# Editing a minibinder against a bacterial acyl carrier protein dehydratase

The target is a bacterial acyl carrier protein dehydratase: MSALTLPLPAVELVPQRPPMLLVDELLEWQPGRALARAVVPAAGIWVDADSGVSAEYWIELVAQAMAAANGYDARRAGVAPGGGMLVGVDAFRLLCSPRPGATVLVELEKTFEFGAVKIIRGWVRSVSCKDDRPGDVDLAEVEIKVWEGDMTEEGR

The starting minibinder is: NEEEEVELIKKIMKKPTKERKKLLLRVSKKRAEYAGVDFSEFFGDDFDEDNFDFDSDDYPEKKYKLIKKIPNF

Predicted complex (target, then binder):
Amino acid sequence: MSALTLPLPAVELVPQRPPMLLVDELLEWQPGRALARAVVPAAGIWVDADSGVSAEYWIELVAQAMAAANGYDARRAGVAPGGGMLVGVDAFRLLCSPRPGATVLVELEKTFEFGAVKIIRGWVRSVSCKDDRPGDVDLAEVEIKVWEGDMTEEGR
Amino acid sequence: NEEEEVELIKKIMKKPTKERKKLLLRVSKKRAEYAGVDFSEFFGDDFDEDNFDFDSDDYPEKKYKLIKKIPNF
Repeated sequence: MSALTLPLPAVELVPQRPPMLLVDELLEWQPGRALARAVVPAAGIWVDADSGVSAEYWIELVAQAMAAANGYDARRAGVAPGGGMLVGVDAFRLLCSPRPGATVLVELEKTFEFGAVKIIRGWVRSVSCKDDRPGDVDLAEVEIKVWEGDMTEEGR
Repeated sequence: NEEEEVELIKKIMKKPTKERKKLLLRVSKKRAEYAGVDFSEFFGDDFDEDNFDFDSDDYPEKKYKLIKKIPNF
């Protein structure tokens, strides 16, 4: 089993763990683009009692998918993954709320990079269970701003 | 390539709406909850997230450090 062969479990790429961890696997990666898979939670801190996943769920989902892509890139480069700070939500559009337990695909594109600042666009789609047509229903569009400056974790 | 530079500057300078600032704050609150950090200690008991201005001087250094300390990526 190659350490770089995709798909890879997100637990190998990001520090978050259940119940915080929202992403299942990183499926595809290339410079400036990535594809991840997740399962919509049924309960917990991201789920509102009477309306399913909260609006902020989609923001964190895209952020974690990006973190997985970043972890994979660091593994490719043979370095420790750098930290980042979510400093803005530049766009958010909820198109359709999925049922809990739905499998979703998170497609990422880096649309801007200048110094330590990156803007990442995410598109989230549901996966059809019937055919080979994953992502048949668009669910959300998210654009986040990330600062990836010199980060010192815990104790530094 | 001046048009591209102008669009670059617009993206950097773009201010999010109050609604998007609230989304970021809600993410931060849930990250703090997961980490076992008392979010109210940094924002006070009467915190009103509906009227919160993330970019204002009402963000003491402790509150900013809480947001920064929670893993993002």

All structures and effects described here are model predictions, and none has been checked by experiment.

## Helix 2 near target I45 and M20

The first variant is E33->L, in helix 2 of the binder, where the glutamate only grazes target I45. Predicted binding is about the same, so the starting sequence remains the working design. The leucine grazes target I45 just as lightly. A hydrophobic side chain generally pays off when it gets buried, and this position probably lies too near the rim for that. Elsewhere, binder I12 picks up target V117 and binder I67 picks up target M85, with no net benefit.

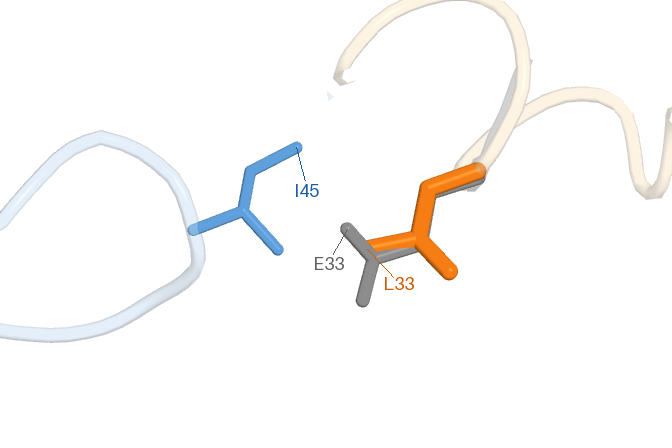
The E33->L edit beside target I45, with the old side chain in gray, the new one in orange and the target in blue. Dashes in these pictures mark polar contacts in a single prediction; the text counts only contacts that most of the models share.

One residue along, Y34->F removes the hydroxyl from a binder tyrosine that rests against target M20. This variant is a poorer predicted binder, and Y34 stays. The model cannot place the variant reliably, so there are no new contacts to interpret. Since phenylalanine keeps the ring, the hydroxyl may be doing useful polar work, though that is only an inference.

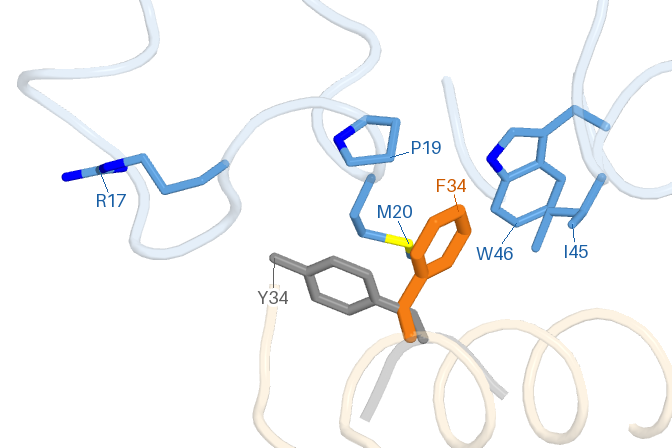
The Y34->F edit with target R17, P19, M20, I45 and W46.

## The loop after helix 1 and the C-terminal tail

P16->M changes the loop between binder helices 1 and 2, where the proline makes only glancing contact with target V89. The variant is predicted to bind far more tightly and becomes the working design.

The methionine lies against target G88 and V89, and the whole binder shifts. In helix 1, binder I9 and I12 now meet target V87, and binder L8 trades target F112 and F114 for W147. Binder K11 also leaves target F112. Glycine has no side chain, so a flexible methionine can plausibly settle close to the strand at G88 and cover surface that proline cannot reach. Removing proline also frees the backbone, and the gain could come from the local packing, the new seating of helix 1, or both.

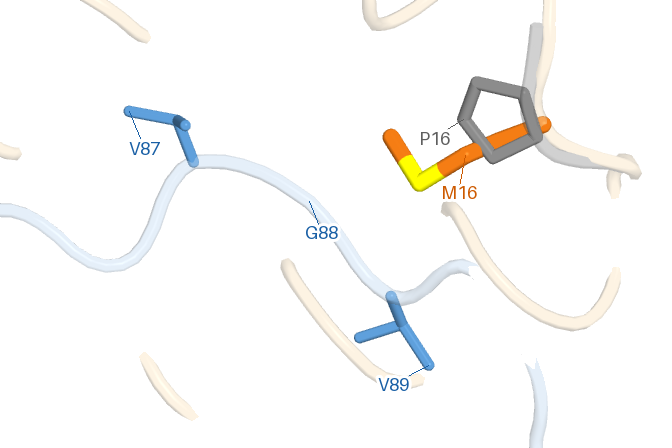
The P16->M edit with target V87, G88 and V89.

At the binder's C terminus, F73->I replaces a ring that sits against target A63, M66 and A67 in the working design. The two perform about equally in silico, and F73 is retained. Isoleucine keeps those neighbors and adds target G84, including a hydrogen bond between the backbones, while binder N72 reaches target G83. Extra contacts at a chain end may count for little if the tail is mobile.

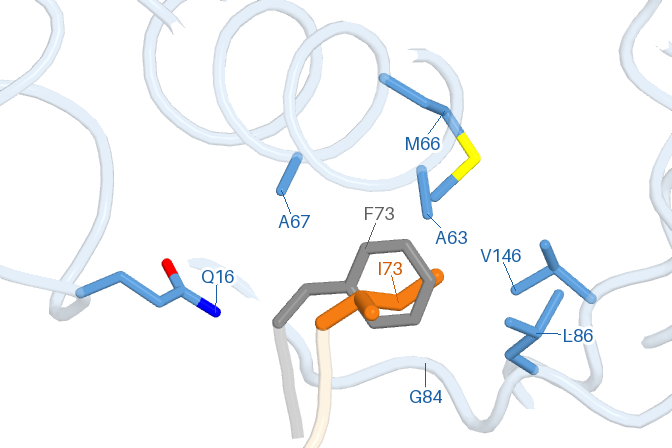
The F73->I edit with target residues including A63, M66, A67 and G84.

F73->K puts a positive charge in place of the same ring, which touches target A63, M66 and A67. Predicted binding hardly moves, and the edit is not kept. The lysine lies against target M85 instead, as does binder Y64, and binder N72 swaps target G84 for P15. If the terminal residue can leave that nonpolar patch at no evident cost, it is probably not an anchor.

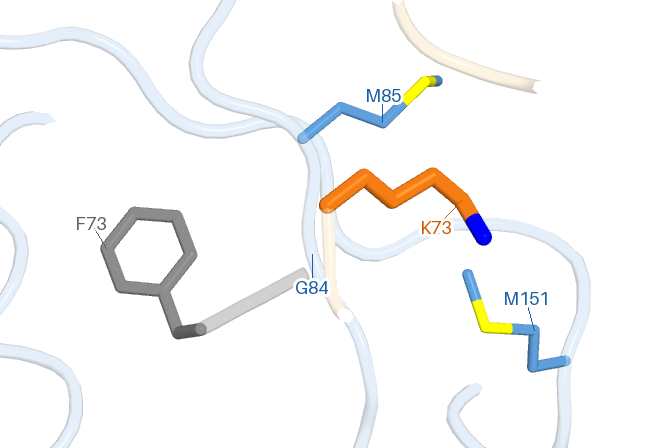
The F73->K edit with target G84, M85 and M151, the old binder superimposed on the new pose.

## Helix 2 along the target strand

R20->Q trades a charged side chain for a neutral amide early in binder helix 2. The arginine contacts target V89 and D90 and hydrogen bonds to the D90 backbone. The variant is neither a better nor a poorer predicted binder, so the working design is unchanged. Glutamine reproduces those contacts, including the hydrogen bond, while binder V27 gains target L86 and binder L24 loses target G88. The positive charge appears dispensable, even beside an aspartate.

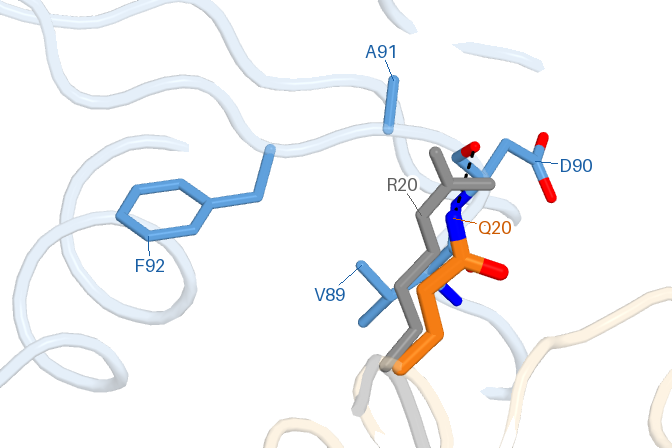
The R20->Q edit with target V89, D90, A91 and F92.

R20->N substitutes a shorter amide for the same arginine, with its hold on target V89 and D90. This variant outperforms the working design in silico, and N20 is carried forward with M16.

The asparagine touches target V89 and hydrogen bonds to its backbone instead of to that of D90. Binder M13 gains target V87 and binder L23 gains target I59, while binder I12 loses target K145. Glutamine has the same amide and makes no difference, so length is a likelier explanation than loss of charge. Being shorter by a methylene may line the amide up with the V89 backbone and let the nearby hydrophobic residues settle closer.

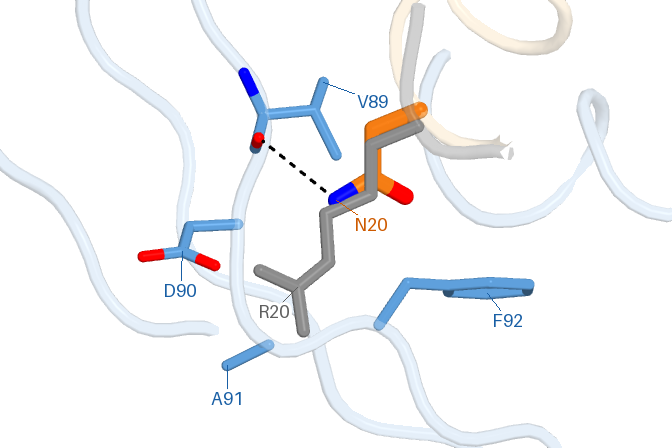
The R20->N edit with target V89, D90, A91 and F92.

Further along helix 2, S28->M enlarges a binder serine that has no consistent contact with the target. The variant is predicted to bind more weakly and is dropped. The methionine does reach target L86, but binder R26 loses its salt bridge to target E56 and binder L8 leaves target W147. Binder E4 and E5 now touch target F114, with E5 also on target G115. The added bulk probably nudges the binder away from a better arrangement, costing more than the new contact returns.

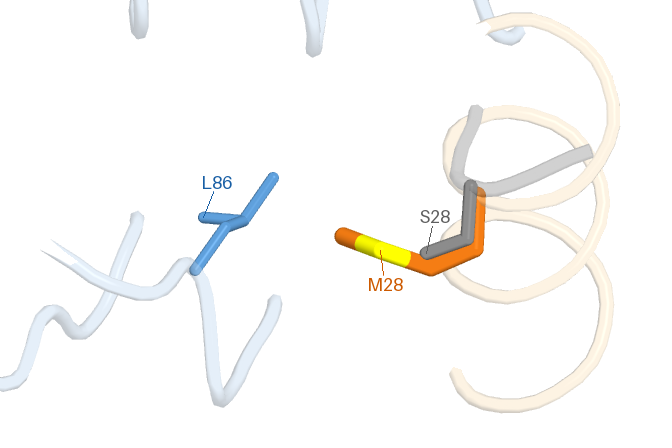
The S28->M edit with target L86.

## Around target W46 and M85

K30->H alters a well-connected residue of binder helix 2. The lysine lies against target I45 and W46, hydrogen bonds to target S54 and the I45 backbone, and forms a salt bridge with target E56. The variant comes out roughly level in silico, and K30 stays. Histidine keeps the packing against I45 and W46 without those polar interactions. Binder F73 gains target A67, and binder L23 loses target A55. One reading is that the lysine's polar bonds only just repay the cost of taking its charge out of water.

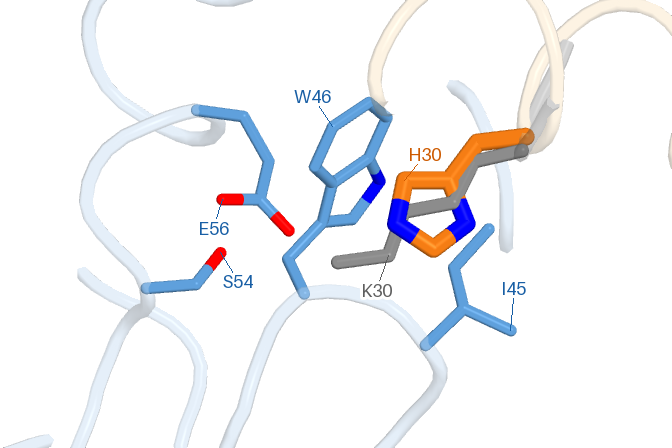
The K30->H edit with target I45, W46, S54 and E56.

In the binder's tail, P71->A replaces a proline that makes no lasting contact with the target. The result is a poorer predicted binder, so the proline remains. The alanine touches target M85 and T152, and binder I12, L23 and V27 gain target K145, E56 and L86, respectively. However, binder N20 loses its hydrogen bond to the target V89 backbone, and binder M13 leaves target V87. Proline restricts the backbone, so it may hold the tail in a shape that suits the rest of the interface.

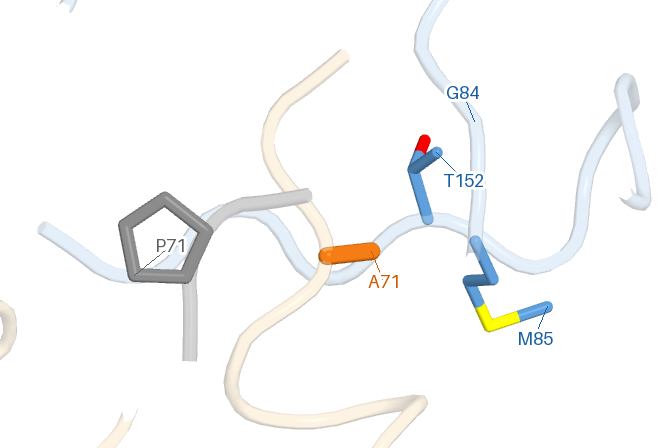
The P71->A edit with target G84, M85 and T152.

## The helix 1 face

M13->I puts a branched side chain where the binder methionine leans on target V87. Predicted binding is essentially unchanged, and M13 is kept. The isoleucine only brushes V87, consistent with its shorter reach, and binder F73 gains target A67. The lighter contact may matter little because binder I9 and I12 also cover that valine.

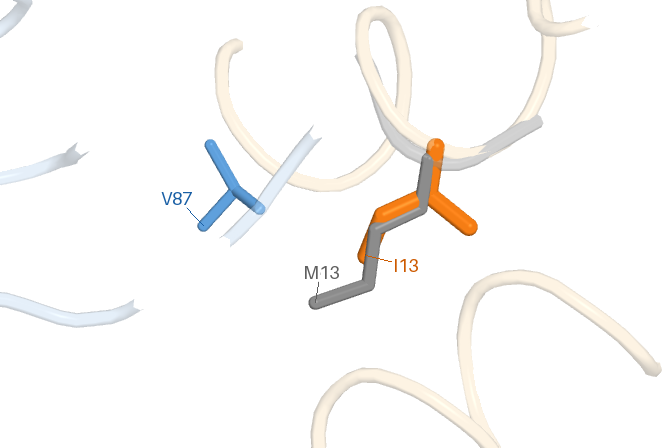
The M13->I edit with target V87.

V6->K introduces a charge at a binder position with no regular target partner. It performs much like the working design in silico and is not adopted. The lysine finds no steady partner either and presumably faces solvent, which would explain the tolerance. Elsewhere, binder E5 hydrogen bonds to target W147, binder K68 and F73 meet target M85 and A63, respectively, and binder M13 loses target V87.

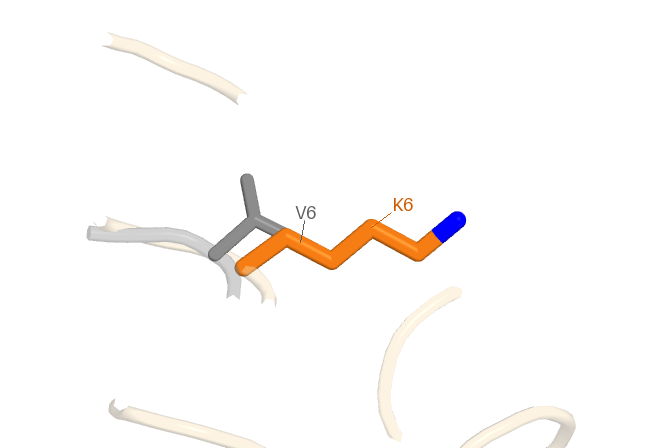
The V6->K edit, with no target residue near enough to be drawn.

L8->M swaps the binder leucine on target W147 for a longer, unbranched side chain. There is no clear change in predicted binding, so L8 stays. The methionine contacts target F114 instead, while binder I12, L24 and F73 gain target V117, V87 and A67, respectively. Exchanging one aromatic partner for another looks like an even trade.

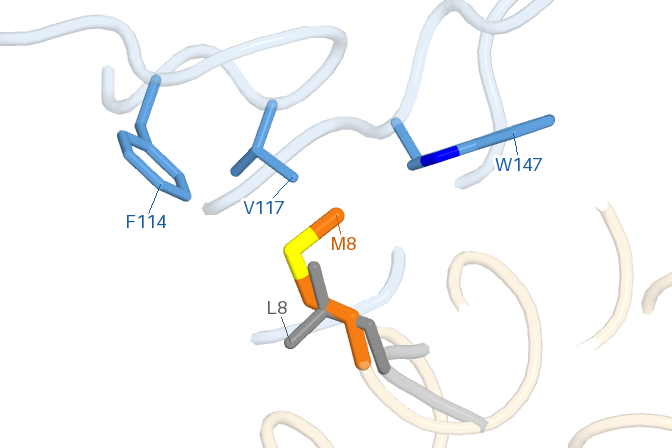
The L8->M edit with target F114, V117 and W147.

## Around the target loop from P15 to M20

R31->I removes a binder helix 2 arginine that lies against target M20 and forms a salt bridge with target E60. The variant is about as good a predicted binder as the working design, which keeps R31. Isoleucine touches target W46 instead. Binder L8, I12 and L23 gain target F114, V117 and E56, respectively, while binder Y34 loses a hydrogen bond to the backbone of target R17. The new packing may offset the lost polar interactions.

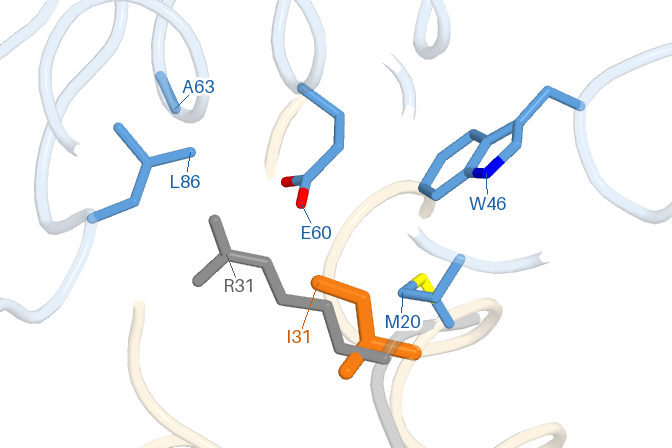
The R31->I edit with target M20, W46, E60, A63 and L86.

F73->N makes the binder's terminal residue small and polar. In the current working design, the phenylalanine rests on target P15. Predicted binding stays about level, and the edit is not carried forward. The asparagine merely skims target G84, M85 and L86. Together with the isoleucine and lysine variants, this suggests that the side chain here contributes little.

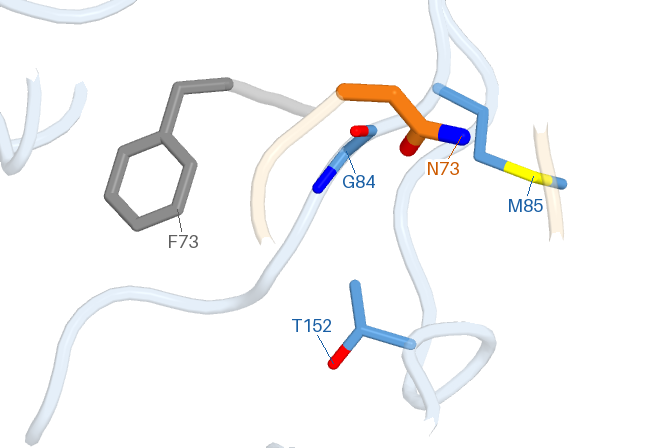
The F73->N edit with target G84, M85 and T152, the old binder superimposed on the new pose.

Y34->E replaces the binder tyrosine, which now both touches target M20 and hydrogen bonds to the target R17 backbone. The variant underperforms in silico, and Y34 is retained. Glutamate keeps the M20 contact but not the hydrogen bond. Further away, the hydrogen bond from binder N20 moves from the target V89 backbone to that of D90. Binder M13 and L23 lose target V87 and I59, while binder I12 and L23 gain target K145 and E56.

Phenylalanine offers a ring without a polar tip, and glutamate a polar tip without a ring, so the site probably favors having both. The R17 bond alone may not explain it, since R31->I loses that bond at no net cost.

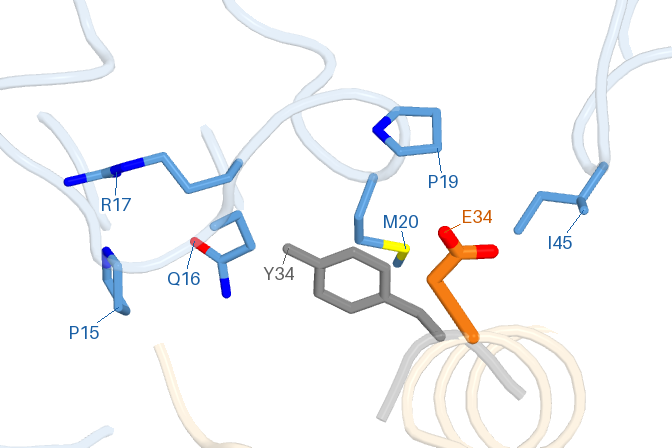
The Y34->E edit with target P15, Q16, R17, P19, M20 and I45.

## The interface as a whole

The best design overall carries P16->M and R20->N and is a far better predicted binder than the start, with a confidently modelled interface.

Its sequence is: NEEEEVELIKKIMKKMTKENKKLLLRVSKKRAEYAGVDFSEFFGDDFDEDNFDFDSDDYPEKKYKLIKKIPNF

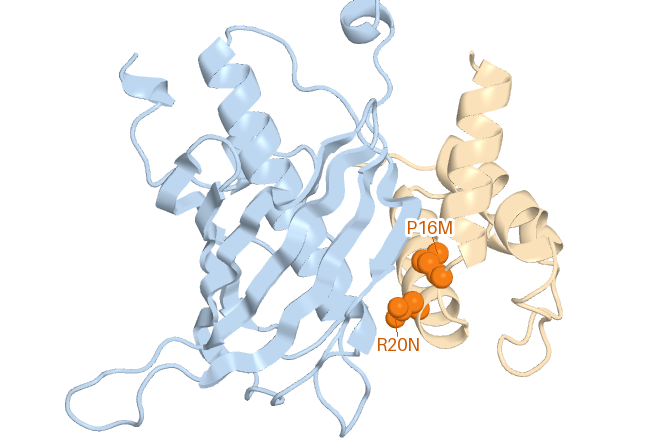
The whole final complex, with the target in pale blue, the binder in pale orange and the side chains changed by P16->M and R20->N as orange spheres.

The predictions favor a close fit along the target strand from L86 to D90. That means a flexible hydrophobic side chain, here methionine, at binder position 16 over target G88 and V89, and a short amide at position 20 for the V89 backbone. At the far end of helix 2, they favor tyrosine at position 34, beside target M20 and R17.

Hydrophobic binder residues supply much of the remaining interface. L8, I9, I12 and M13 cover target W147 and V87, and positions 8 and 13 each tolerate a nonpolar swap. Binder L23, L24 and V27 lie between the target strand and the helix bearing A55, E56 and I59, although no variant probes them directly. Binder R26, K30 and R31 pair with target E56 and E60, but at positions 30 and 31 a replacement that packs against target W46 does about as well in silico. Binder positions 6, 33 and 73 are indifferent to the substitutions tried.

The predictions argue against phenylalanine or glutamate at binder position 34, methionine's bulk at position 28, and alanine in place of the proline at position 71. The edits at 28 and 71 each create a local contact while disturbing others, so a new contact is worth having only if the interface as a whole benefits.